# Interface changes in a minibinder against elongation factor 1-beta

Target sequence (elongation factor 1-beta, possibly a single domain): MAKVVVTIKIMPESPEINLSDIETETKAKIQDFSQNSEMKTEEEPIAFGLKALKIIFVMDENKGSTDALEESIKNIAGVNSVEVVDVRRAIG

Starting minibinder, 87 residues: SLAEIARTAERLIEAFREARRFADEEARGEAAPEYQTPEAPARIREGREVLAQWIRILLRKHGKELSEEHRRELEEAYRVLREILAQ

Here is the predicted structure of the unmutated complex.
Amino acid sequence: MAKVVVTIKIMPESPEINLSDIETETKAKIQDFSQNSEMKTEEEPIAFGLKALKIIFVMDENKGSTDALEESIKNIAGVNSVEVVDVRRAIG
Amino acid sequence: SLAEIARTAERLIEAFREARRFADEEARGEAAPEYQTPEAPARIREGREVLAQWIRILLRKHGKELSEEHRRELEEAYRVLREILAQ
């Protein structure tokens, strides 16, 4: 079964939102969706002290669309937007 | 809460002041090393976009709860950011 690597970028509603709290809840939702604990997270600096959250995870290609996952993440307290910024096939 | 709203306003005003300092430093050829990479122009534009968006949200959701001083500074910051981004 082919795997895809998905990168999601999450923007908080304000600079005061704790990205660690968003990360914890997002990881739980991704694991529930993908049935896979293979994830990498990072806080991505933008500019002027502002940061976003990026999460890279793996899912089966046949799982289909991530729309439901994105909506679920958007409903986390403090999340302004969720965007899939990269999808690539896993190599190796 | 009113304290959280005020703290957010102060944080956004501070970020805007950093953006202004960056512009001044860049004009003098003194921008910090992290802003001298090939990726920096896109990051700076994104930072201005995010900052403008957060200011707009705060003004729309909590404008009546802001002090007059904070509201005025945020409105000015928003106006300046919009002008820069329109170019």

The target site comprised strand residues K9, M11, P12, P45, I46, A47, L50 and N80, and two loops, E13–S14–P15–E16 and F48–G49. The binder faced it with helices 1 and 2 and their connecting loop.

Every effect reported here rests on scoring a predicted structure, so neither structures nor outcomes were measured. Each trial changed the template, meaning the best binder up to that point, and was compared with it.

## 1. Positions 7 and 43

Changing R to K at position 7 and R to V at position 43 lowered computed binding. K7 preserved the salt bridge to target E16, but V43 gave up arginine's hydrogen bond to the backbone of target I46. That bond, which a valine side chain cannot form, was the likelier cost.

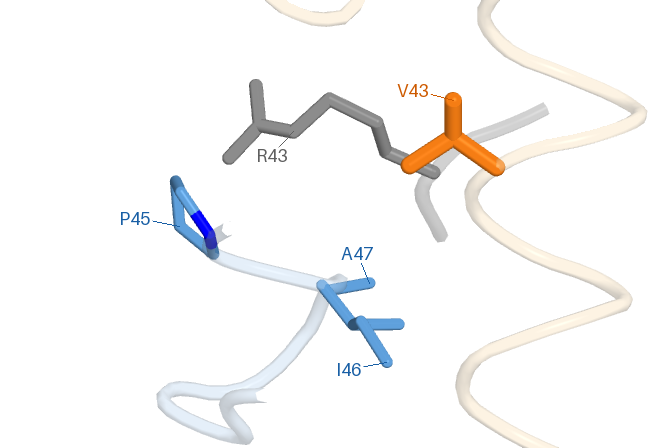
R to V at position 43, with the old side chain gray, the new one orange, and target P45, I46 and A47 blue. Only one of the repeated predictions is pictured each time, with dashes for its possible hydrogen bonds; the text follows the consensus of the predictions, so the two can differ.

## 2. Positions 48 and 54

R to V at position 48 and W to N at position 54 gave a predicted loss. Binder R48 had rested against target F48, which valine only grazed. W54 had hydrogen-bonded to the backbone of target P12 and covered P12 through P15 and L50, whereas asparagine reached only E13. Both smaller residues probably buried less surface.

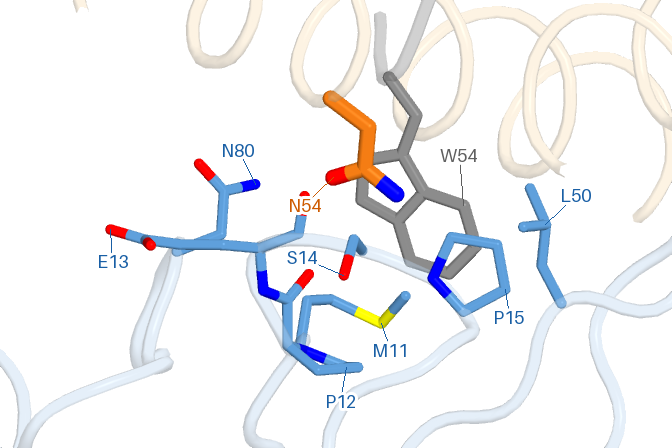
W to N at position 54, near target P12 through P15 and L50.

## 3. Positions 51 and 57

Computed binding fell sharply with L to F at position 51 and I to V at position 57. The original residues had only brushed target L50 and N80, respectively. The variant could not be placed reliably, and those slight contacts did not explain the loss.

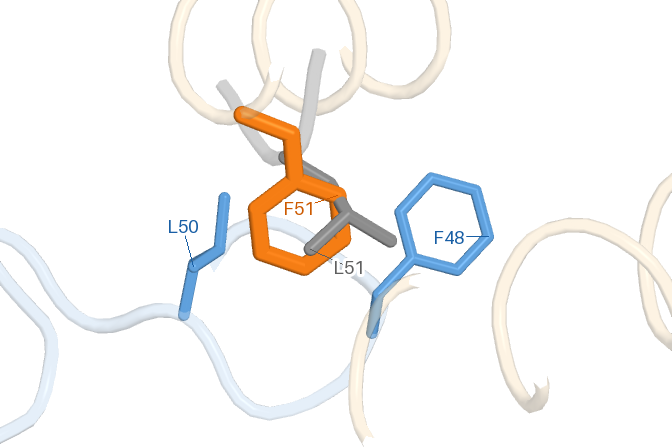
L to F at position 51, near target F48 and L50.

## 4. Positions 35 and 43

Y to E at position 35, with R to V at position 43, caused a large predicted loss. Their respective hydrogen bonds to the target backbone at F48 and I46 disappeared. Binder R7 also lost its salt bridge to target E16, and binder F22 left target F48. Since trial 1 shared V43 and suffered less, E35 probably added to the damage.

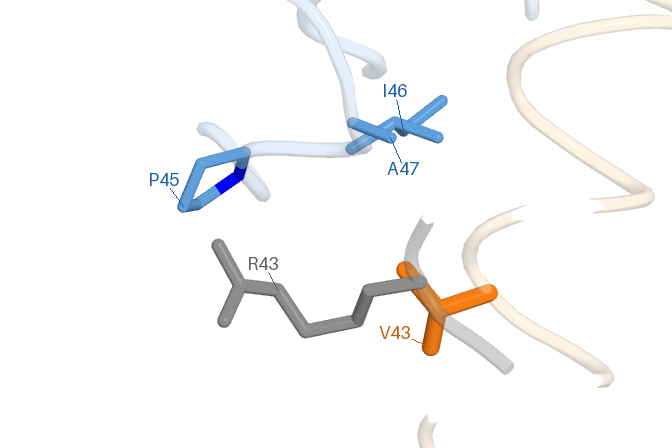
R to V at position 43, beside target P45, I46 and A47.

## 5. Positions 8 and 54

T to I at position 8 and W to M at position 54 produced a large predicted gain, and both entered the template. I8 kept threonine's contact with target E16 and added S14. M54 still covered target P12 through P15, though without tryptophan's hydrogen bond or its contact with target L50.

Binder I44, L51 and I57 also settled against target F48, L50 and E13, respectively. Flexible methionine may have let helix 2 sit closer, but neither change was tested alone.

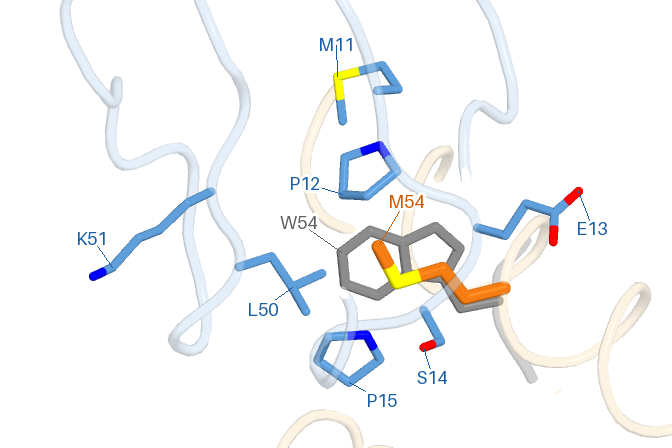
W to M at position 54, near target P12 through P15 and L50.

## 6. Positions 12 and 51

With L to P at position 12 and L to F at position 51, computed binding dropped steeply. The leucines had lain against target P15 and L50, respectively, and the variant had no dependable placement. Proline may have disrupted helix 1, while F51 had also featured in the loss in trial 3.

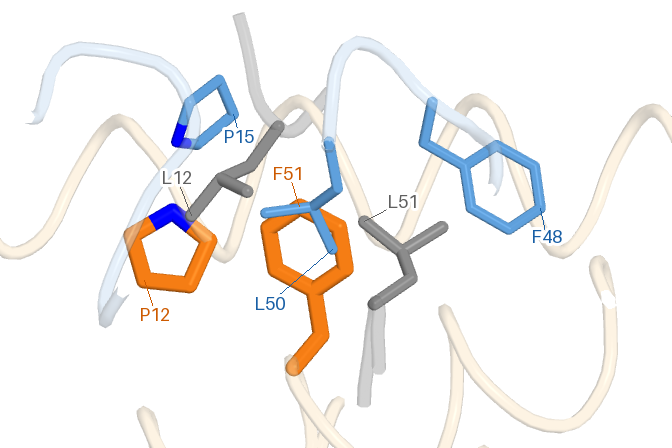
L to P at position 12 and L to F at position 51, with target P15, F48 and L50.

## 7. Positions 11 and 46

R to E at position 11 and E to Q at position 46 brought a large predicted loss. The first replaced a salt bridge to target E16 with a close pairing of negative charges. The second kept contact with target I46 but lost the bridge to target K9. Poorer charge complementarity was the likely cause.

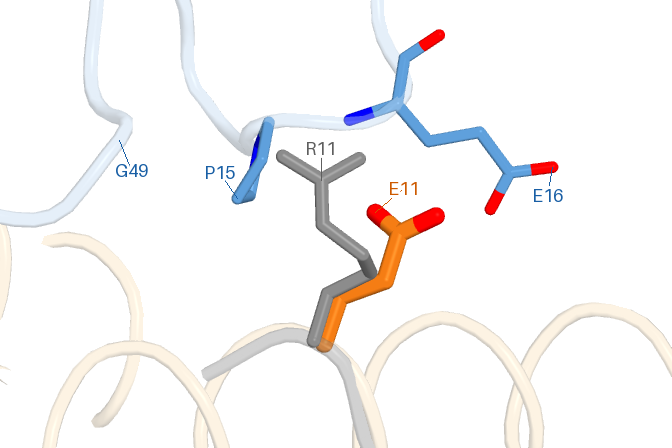
R to E at position 11, near target P15, E16 and G49.

## 8. Positions 51 and 53

Changing L to E at position 51 and Q to R at position 53 sent computed binding far down. L51 had touched target L50, and Q53 had hydrogen-bonded to target N80. No reliable complex emerged, possibly because a charge was poorly suited to the nonpolar surface of target L50.

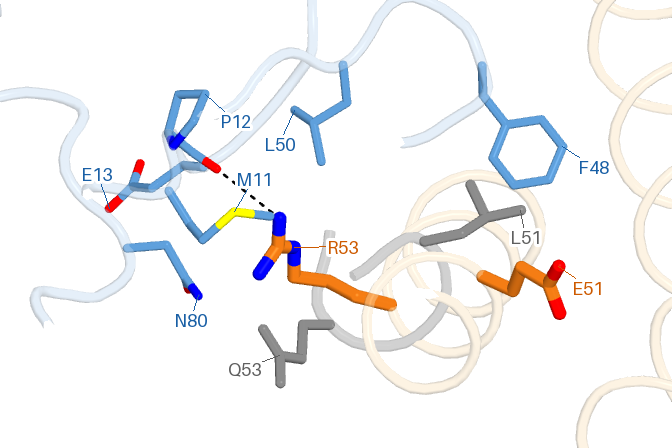
L to E at position 51 and Q to R at position 53, with target F48, L50 and N80.

## 9. Positions 12 and 54

L to M at position 12 and M to I at position 54 led to a large predicted loss. Binder residue 12 shifted from target P15 to S14. I54 met only target E13 and N80, abandoning P12, S14 and P15, and binder Q53 lost its hydrogen bond. Branched isoleucine seemed less able than methionine to lie along this loop, although M12 may have contributed.

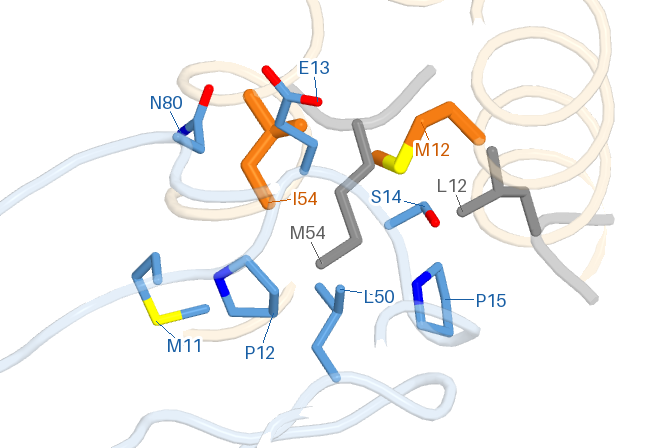
L to M at position 12 and M to I at position 54, with target P12 through P15 and N80.

## 10. Positions 41 and 53

P to R at position 41 and Q to D at position 53 left computed binding essentially unchanged, and neither was kept. Position 41 made no lasting target contact in either form. Aspartate preserved the hydrogen bond to target N80, suggesting that either polar side chain could serve there.

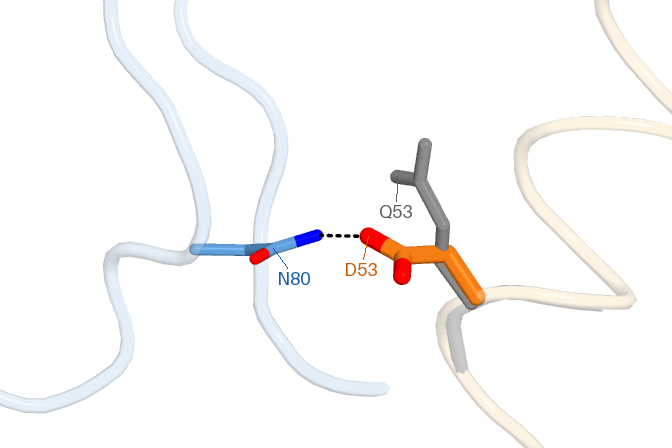
Q to D at position 53, beside target N80.

## 11. Positions 4 and 35

After E to L at position 4 and Y to W at position 35, computed binding went up, and both joined the template. L4 leaned on target E16, whereas glutamate had made no stable contact. W35 rested on target A47, which tyrosine had only skimmed in the template, although binder F22 left target F48. Added packing, or less negative charge near target E16, could explain the gain.

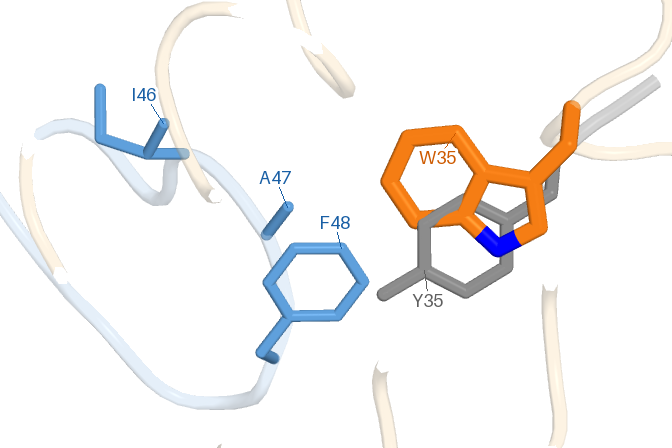
Y to W at position 35, near target I46, A47 and F48.

## 12. Positions 7 and 19

R to I at position 7 and A to E at position 19 gave a large predicted loss. R7 had formed a salt bridge with target E16, and A19 had sat against target F48. The variant's placement was uncertain, but removing that bridge and putting a charge beside the ring were both plausible costs.

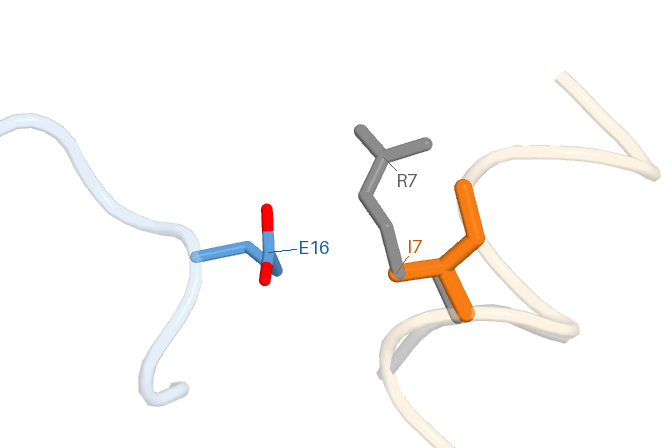
R to I at position 7 near target E16, with the variant overlaid on the earlier design's pose.

## 13. Positions 51 and 61

L to V at position 51 and K to R at position 61 reduced computed binding. V51 still touched target L50, and R61 retained the salt bridge to target E13. Binder I44 lost contact with target F48, but otherwise the contacts offered little explanation.

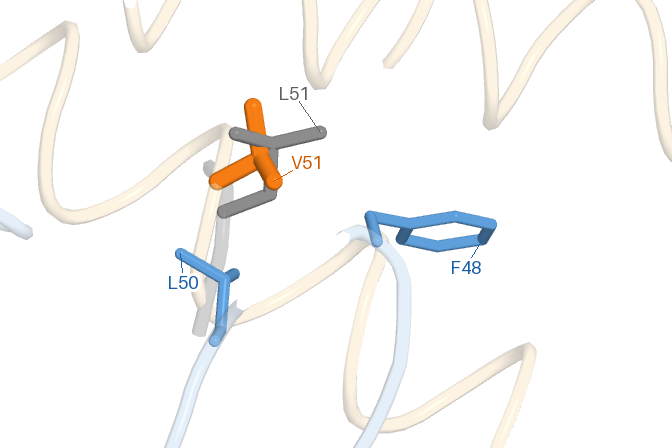
L to V at position 51, near target F48 and L50.

## 14. Positions 8 and 15

With I to R at position 8 and A to G at position 15, the predicted loss was large. R8 gained a salt bridge to target E16, but binder R7 lost its own and binder L4 lost contact, suggesting competition for that residue. Glycine, which made only glancing contact as alanine had, may also have loosened helix 1.

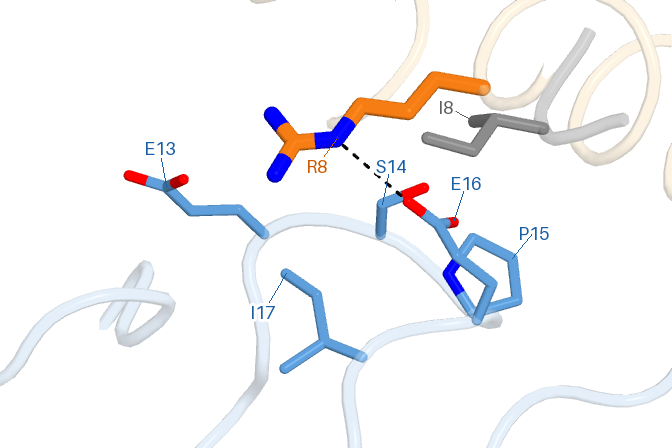
I to R at position 8, near target E13 through I17.

## 15. Positions 43 and 46

R to E at position 43 and E to S at position 46 cut computed binding heavily. The original residues had supplied the hydrogen bond to the backbone of target I46 and the salt bridge to target K9. Neither replacement was chemically suited to its role, though no trustworthy complex was available to confirm this.

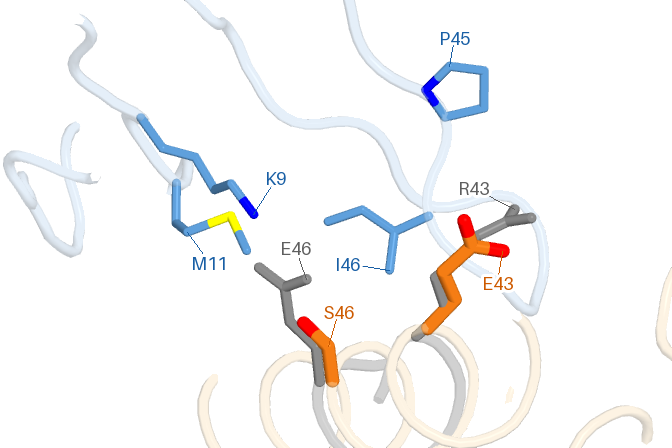
R to E at position 43 and E to S at position 46, with target K9, M11, P45 and I46.

## 16. Positions 18 and 50

E to V at position 18 and V to F at position 50 resulted in a predicted loss. V18 maintained contact with target F48. Binder V50 had spanned target M11 and L50, whereas phenylalanine met only M11, perhaps because its ring fitted poorly between them.

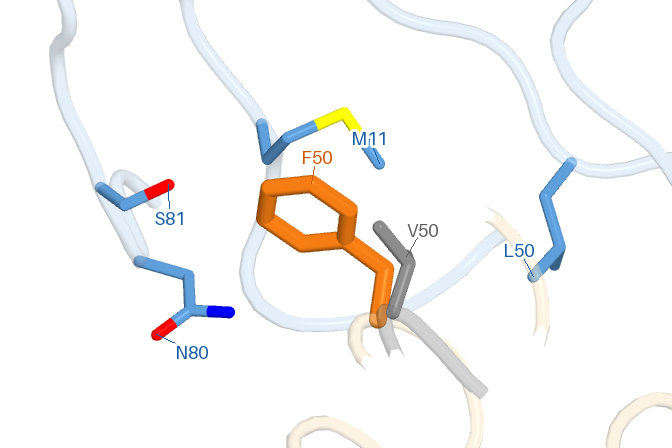
V to F at position 50, near target M11, L50, N80 and S81.

## 17. Positions 44 and 51

Following I to F at position 44 and L to N at position 51, computed binding went down sharply. I44 and L51 had made nonpolar contacts with target F48 and L50, respectively. The variant could not be positioned with confidence, and either added bulk or added polarity may have been responsible.

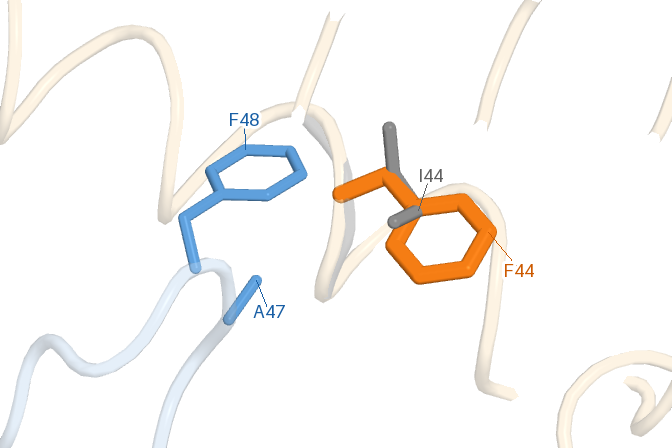
I to F at position 44 near target A47 and F48, with the variant overlaid on the earlier design's pose.

## The final design and the target's preferences

The best design came from trial 11 and showed a large predicted gain over the start. It carried E to L at position 4, T to I at position 8, Y to W at position 35 and W to M at position 54, and its interface was confidently modelled.

Final sequence: SLALIARIAERLIEAFREARRFADEEARGEAAPEWQTPEAPARIREGREVLAQMIRILLRKHGKELSEEHRRELEEAYRVLREILAQ

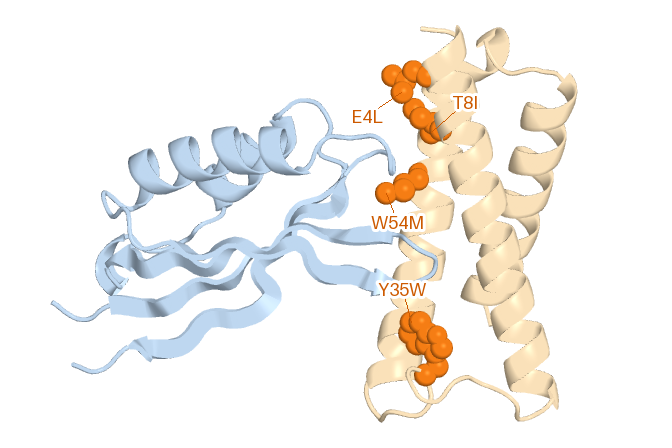
The final complex, with the target pale blue, the binder pale orange and side chains that differ from the start as orange spheres.

Because changes came in pairs, preferences at single positions remain inferences. Around target S14 to E16, the predictions favored positive binder residues R7 and R11 alongside aliphatic L4, I8 and L12. At binder position 54, designs with methionine along target P12 to P15 were preferred to those with tryptophan, isoleucine or asparagine.

Around target M11, A47, F48 and L50, they favored nonpolar binder residues: small A19, aromatic W35, and aliphatic I44, V50 and L51, with E18 and R48 also flanking the target's F48 ring. Polar links completed the interface, joining binder R43 to the backbone of target I46, binder E46 to target K9, binder Q53 (or aspartate) to target N80, and binder K61 to target E13.

The predictions disfavored designs that replaced binder L51 or R43, put a negative charge or a further arginine beside target E16, introduced glutamate at binder positions 19 or 35 or phenylalanine at 44 or 50, or placed proline or glycine within helix 1.